# Fitting a Helical Minibinder to a CBM20 Domain-Containing Protein

Aromatic rings exposed on β-strands and bordered by charged loops pose a mixed chemical problem: a binder must cover a nonpolar surface while accommodating the polar groups around it. Here that site belonged to a CBM20 domain-containing protein from Bacteroidota, and the binder had 64 residues.

Target sequence: MKKVKFYFKLTSKGSLNNVFFYPEKEDTKIRLKVDSEGKKWESTEFELLVEDPFDYSLTVFGVSGTKWEAELKLVNKEGRHSFIKWEGVTGDTRRNISKRTKPVKNIPKDLTS

Starting binder: DLADVLSALRFFARENGLDADEVAREFLAYYARMQRENGAKAKSYRFLMRTMDRFIDEVLERNQ

Folding the sequences together gives this model.
């Protein structure tokens, strides 16, 4: 296991009630700042212990039909690099909810310092 | 942490035609019970998140 630095951002076409992103294999809270409209949810840079596969949970609450997209970026000396991208519409998983939990396999070693 | 979960659950309740205060209270009782049943593991943020997800599923099944 190795500590890796990440950055999370989610944007949406309409206001969202809440966004939760957390790793499944450690107890780390990732706090997201929200803009005044509820359309941009953003972390600071944070560290997680990374295993292959990388397990996470992303849950989005909003009025059904709200389009959103999100990205988890890996941060190293060379900058921020795309690691996971998601997109969805609230209500696609459960009423007023989008959820994503698919683990990431074959994590690029050249991106982890 | 718990406050953010309760806010999301109140939103969920309102959007599903349920009483927000009742759903929030019901979740608190559910979470307390799950904590008693699960001991030390029940103190993690991860346990709170999983409990929220399970509760939502049970409420939706009950009201469909």

Every structure and binding outcome described here was computed rather than measured. Each step altered the parent, meaning the best design so far. Residues belong to the binder unless identified as the target's.

## The rim and the aromatic face

In step 1, Glu15 to Thr produced essentially unaltered predicted binding. Both residues lay against target Asn96 from helix 1, and threonine added hydrogen bonds to it. These may merely have replaced bonds to water. The starting design remained the parent.

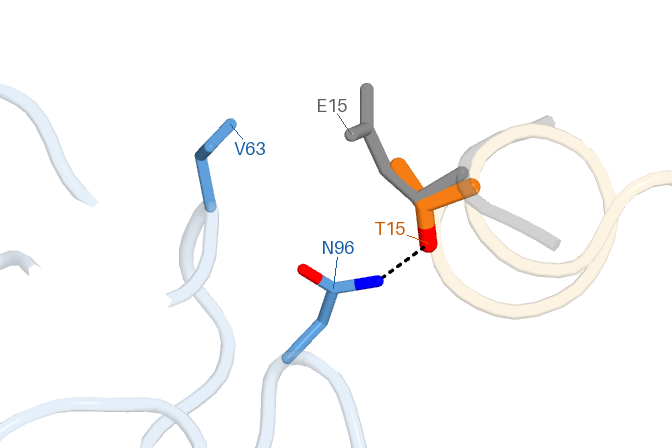
Glu15 to Thr near target Val63 and Asn96, with the old side chain gray, the new one orange and target residues blue. Here and below, any dashes link polar atoms that lie close in one sampled model; the description keeps to bonds found in a majority of the models.

Step 2 changed Met49 to Ala, and the modelled hold was neither tighter nor looser. This helix 3 position kept target Tyr22 but lost target Phe20. Val5 picked up that ring, perhaps compensating. Methionine stayed.

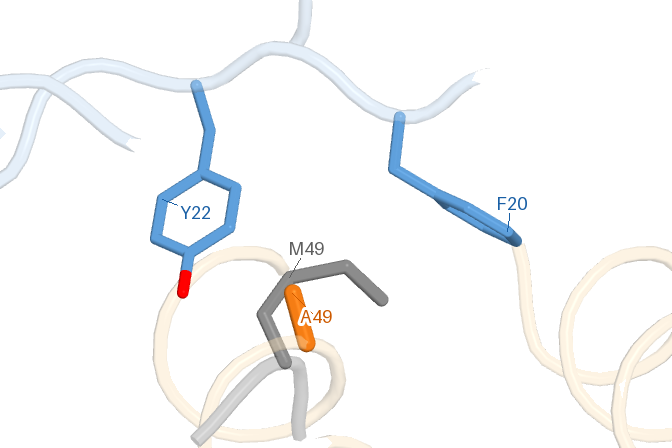
Met49 to Ala beside target Phe20 and Tyr22.

For Asp53 to Thr, step 3, predicted affinity was about level. A salt bridge from helix 3 to target Lys99 became a hydrogen bond, suggesting that the charge was dispensable. The parent was unchanged.

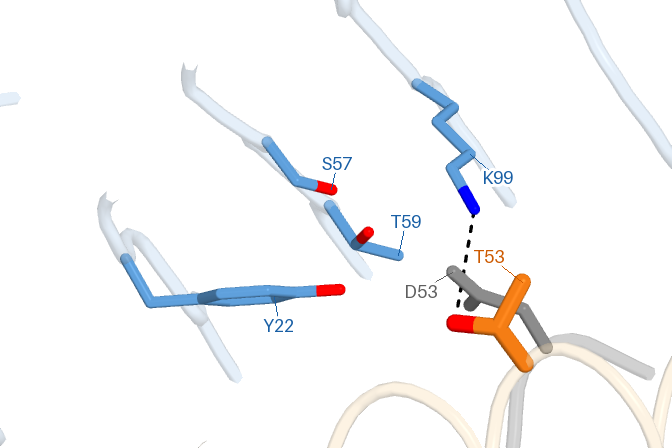
Asp53 to Thr with target Tyr22, Ser57, Thr59 and Lys99.

Asp4 to Glu, step 4, appeared to have little effect on computed binding. The longer acid in helix 1 preserved a backbone hydrogen bond to target Asn18 but no longer rested on target Phe20. It was not adopted.

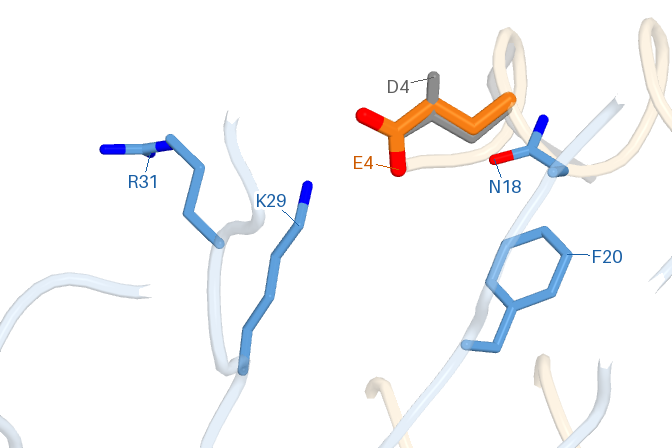
Asp4 to Glu among target Asn18, Phe20, Lys29 and Arg31.

The Ala8 to Glu variant of step 5 was predicted to bind less tightly than the parent. Alanine's methyl group had sat between helix 1 and target Phe20 and Phe61. The variant could not be placed reliably, so a poor match between a bulky acid and those rings is only an inference. Alanine stayed.

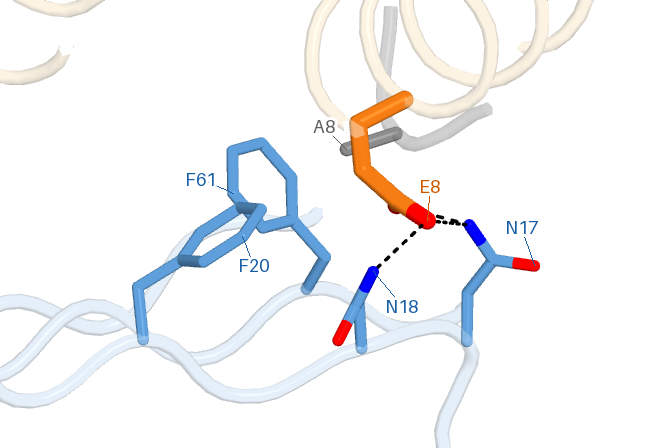
Ala8 to Glu with target Asn17, Asn18, Phe20 and Phe61.

With Asp53 to Gly, step 6, the design was expected to bind about as well as before. Glycine gave up the salt bridge and scarcely reached target Lys99, again implying that this pair contributed little. The parent stood.

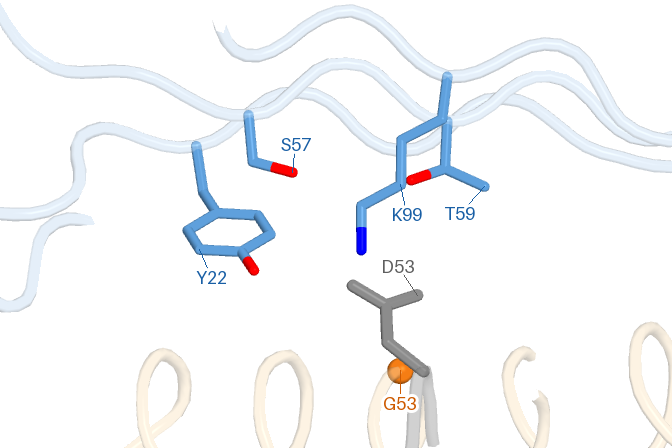
Asp53 to Gly near target Tyr22, Thr59 and Lys99.

What Phe11 to Tyr produced in step 7 was much the same predicted binding. The helix 1 ring still covered target Asn17, Phe61 and Gly62, while packing against target Val63 gave way to a hydrogen bond with its backbone. The trade seemed even, and phenylalanine remained.

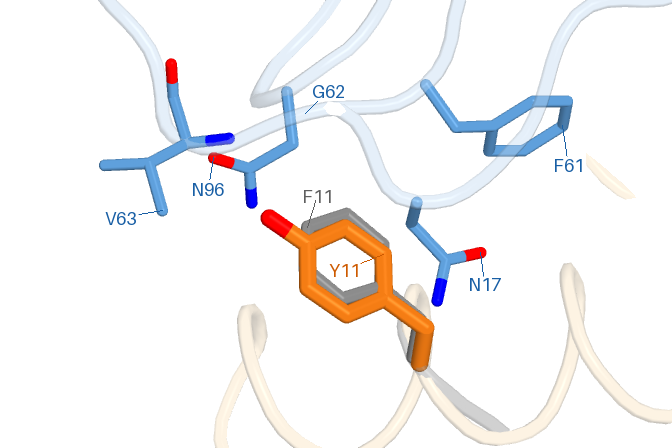
Phe11 to Tyr beside target Asn17, Phe61, Gly62 and Val63.

Step 8 combined Ala8 to Asn with Tyr45 to His, and the modelled hold loosened. Ala8 had met target Phe20 and Phe61, while Tyr45 in helix 3 had touched target Lys29 and made a backbone hydrogen bond to target Asp27. No dependable arrangement emerged, and neither substitution could be blamed alone. Both were dropped.

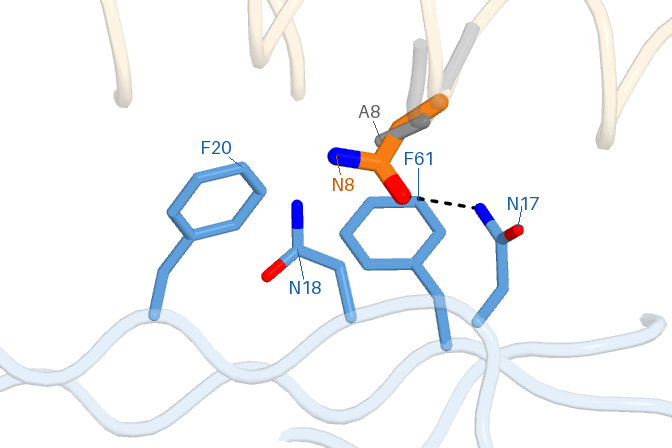
Ala8 to Asn with target Asn17, Asn18, Phe20 and Phe61.

## Helix 3 across the strands

For Met52 to Arg, step 9, predicted affinity rose. Methionine had contacted target Phe20 and Phe61, whereas arginine lay along target Thr59 and Phe61, and Phe11 gained target Asn96. Arginine's long chain and flat guanidinium group can suit a ring with a polar neighbour, which may explain the gain. This variant became the parent.

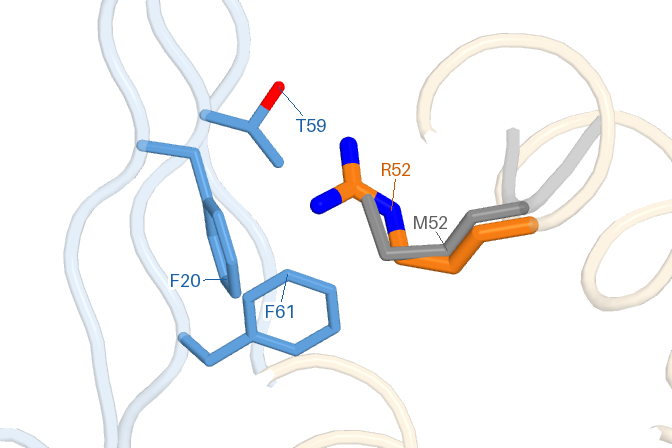
Met52 to Arg with target Phe20, Thr59 and Phe61.

Ala8 to Glu, applied to this parent in step 10, appeared to impair computed binding severely. Alanine's fit against target Phe20 and Phe61 again gave way to a complex too uncertain to interpret. Arg52 evidently did not make the acid tolerable, and the variant was discarded.

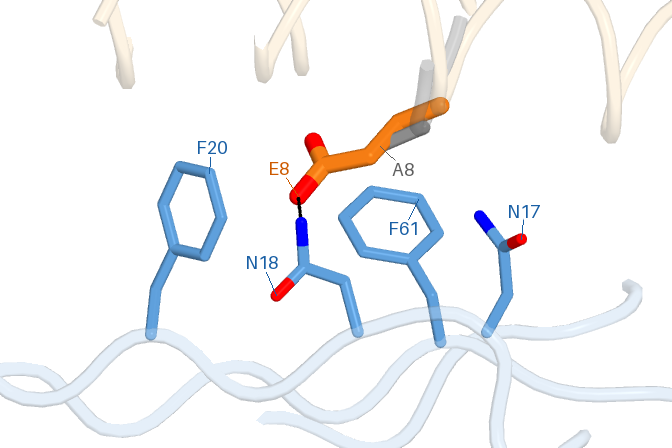
Ala8 to Glu near target Phe20 and Phe61.

The Arg52 to Lys variant of step 11 was predicted to bind less tightly than the parent. Lysine exchanged target Thr59 and Phe61 for target Phe20. Despite some new contacts elsewhere, Ile56 lost target Ile97 and Tyr45 lost target Tyr22. Positive charge alone seemed insufficient, and arginine stayed.

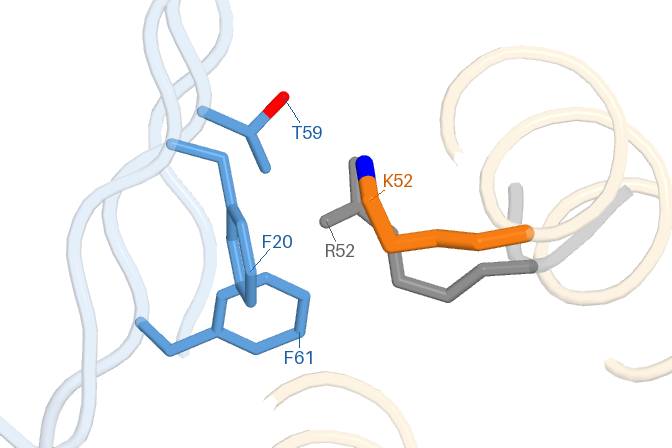
Arg52 to Lys beside target Phe20, Thr59 and Phe61.

With Val5 to Pro and Ile56 to Phe, step 12, the design was expected to bind worse. Proline met target Phe20 more fully than valine had, and phenylalanine retained isoleucine's partners, target Phe61 and Ile97. However, Arg46 lost its backbone hydrogen bond to target Asp27. Proline might have strained helix 1, or the larger ring shifted helix 3, and neither was kept.

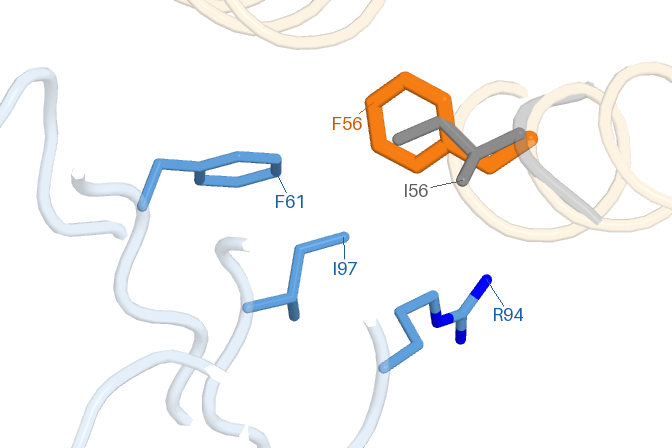
Ile56 to Phe with target Phe61, Arg94 and Ile97.

In step 13, Arg52 to Tyr produced much weaker predicted binding. Like lysine, tyrosine left target Thr59 and Phe61 for target Phe20, and this time Ile56 lost both target Phe61 and Ile97. The rigid ring may have propped the helix away from the strands. Arginine was retained.

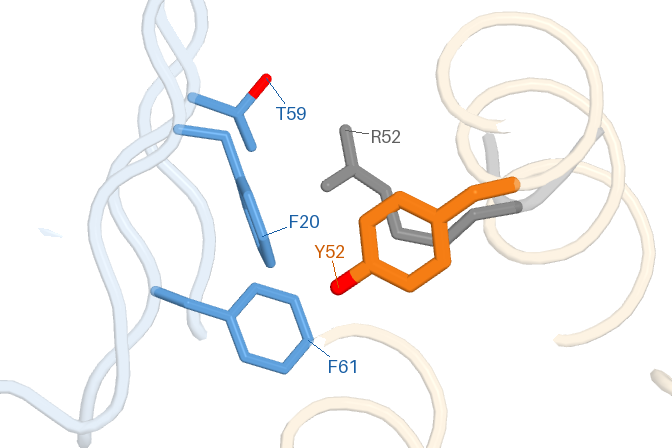
Arg52 to Tyr near target Phe20, Thr59 and Phe61.

Step 14 changed Ile56 to Asn, and the modelled hold was looser. Isoleucine had nestled against target Phe61 and Ile97, which the polar amide only grazed. This pointed to a need for nonpolar packing, and isoleucine stayed.

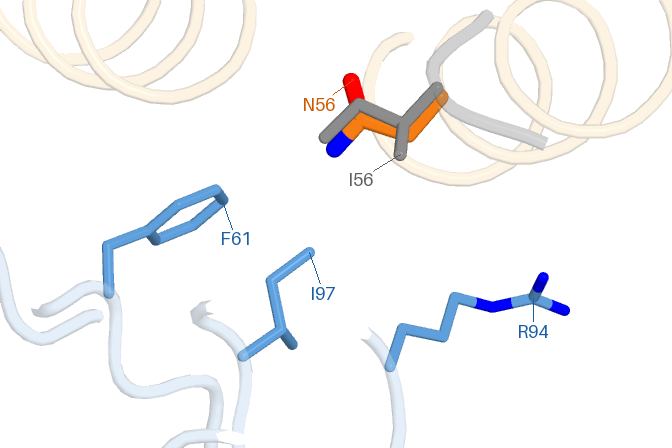
Ile56 to Asn beside target Phe61, Arg94 and Ile97.

## Helices 1 and 3 around the target's rings

For Phe12 to Leu, step 15, predicted affinity went up. Phenylalanine had made no steady target contact, but leucine reached from helix 1 to target Phe61 and Ile97. The smaller, branched side chain probably fitted that patch better, although Ala8 lost target Phe20 and Ser44 lost target Asp27. Leu12 joined Arg52 in the parent.

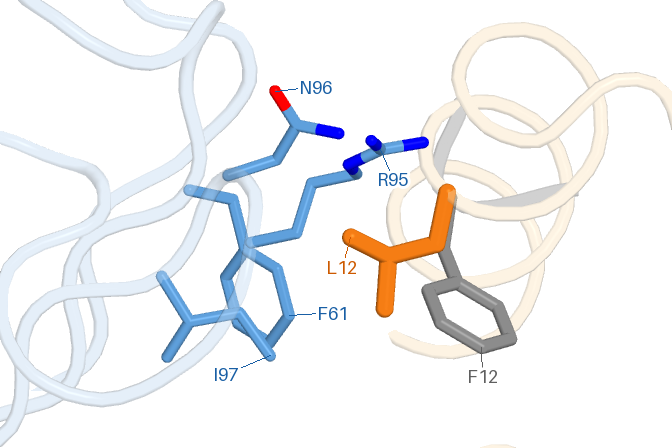
Phe12 to Leu among target Phe61, Arg95, Asn96 and Ile97.

Met34 to Lys together with Met49 to Leu, step 16, appeared to improve computed binding. Position 34 in helix 2 had no lasting target contact either way, and Leu49 covered target Phe20 and Tyr22 as methionine had. Asp4 gained a salt bridge to target Lys29 and Val5 settled on target Phe20, while Arg46 lost some loop packing. Leucine's location made it the likelier contributor, but the two effects were not separated. Both substitutions were carried forward.

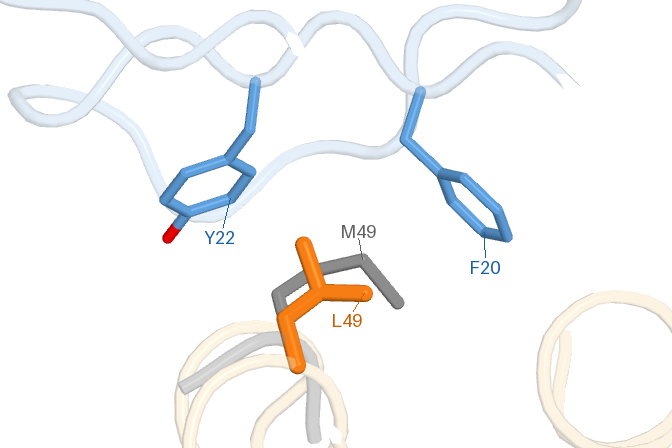
Met49 to Leu with target Phe20 and Tyr22.

The step 17 variant, carrying Arg52 to Lys and Asp53 to Leu, was predicted to bind far less tightly than the parent. Lysine kept arginine's contact with target Phe61, but leucine forfeited the salt bridge to target Lys99, and Ile56 again lost target Ile97. Losing that bridge had been tolerated earlier, so the contacts did not fully explain the size of the drop. The pair was rejected.

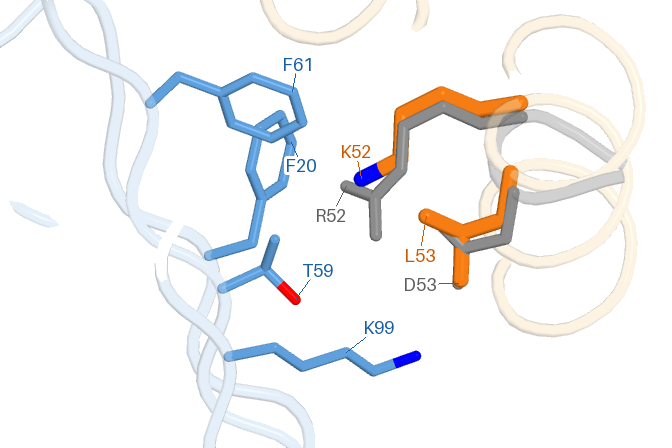
Arg52 to Lys and Asp53 to Leu with target Phe20, Thr59, Phe61 and Lys99.

With Leu49 to Val, step 18, the design was expected to bind worse. Valine held neither target Phe20 nor Tyr22, Asp1 lost its salt bridge to target Lys29, and Arg46 lost its backbone bond to target Asp27. Since alanine had matched methionine in an earlier parent, short reach may not have been the whole cause, and valine's β-branching also suits helices poorly. Leucine stayed.

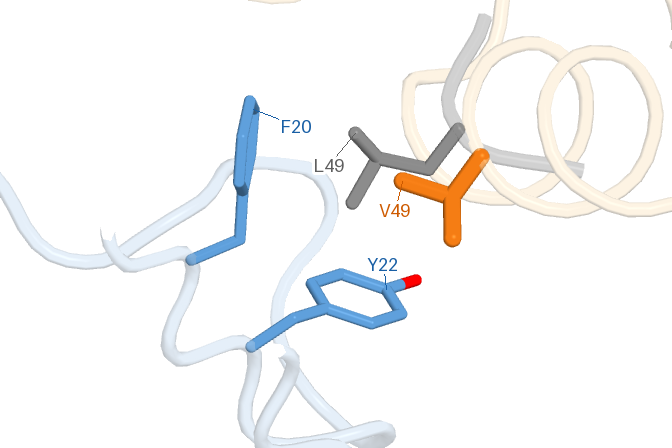
Leu49 to Val beside target Phe20 and Tyr22.

What Ala8 to Glu produced in step 19 was far weaker predicted binding. Alanine had touched only target Phe61, whereas glutamate pressed against target Asn18, Phe20 and Phe61 and hydrogen-bonded to the first. Meanwhile Val5 lost target Phe20 and Phe11 lost target Val63. Crowding and the cost of burying a charge probably outweighed the added contacts, and alanine remained.

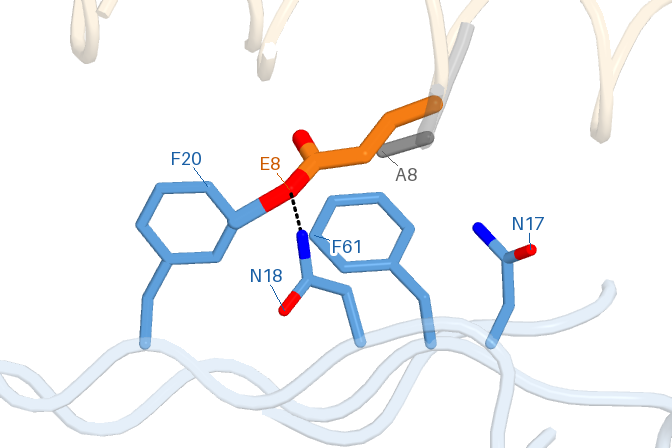
Ala8 to Glu among target Asn17, Asn18, Phe20 and Phe61.

## The interface as a whole

The best design came from step 16 and carried Phe12 to Leu, Met34 to Lys, Met49 to Leu and Met52 to Arg. It was predicted to bind far better than the start, with a confidently modelled interface.

Final binder: DLADVLSALRFLARENGLDADEVAREFLAYYARKQRENGAKAKSYRFLLRTRDRFIDEVLERNQ

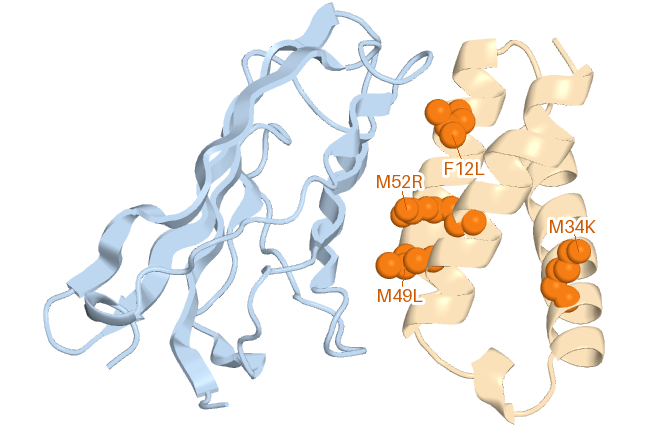
The final complex, with the target pale blue, the binder pale orange and side chains that differ from the start as orange spheres.

The predictions favored a largely nonpolar center: leucine at 12 and isoleucine at 56 against target Phe61 and Ile97, leucine at 49 across target Phe20 and Tyr22, and a small alanine at 8. Either phenylalanine or tyrosine served at 11. At 52, arginine beside target Phe61 was preferred to methionine, lysine or tyrosine.

Around this center, modelled salt bridges joined Asp1 and Asp4 to target Lys29, Arg50 to target Glu24, and Asp57 and Glu61 to target Arg94. Their value was largely untested, and single substitutions at rim positions 4, 15 and 53 made little difference. The predictions argued against glutamate at 8, valine at 49, asparagine at 56, and replacements at 52 that drew Ile56 away from its nonpolar partners.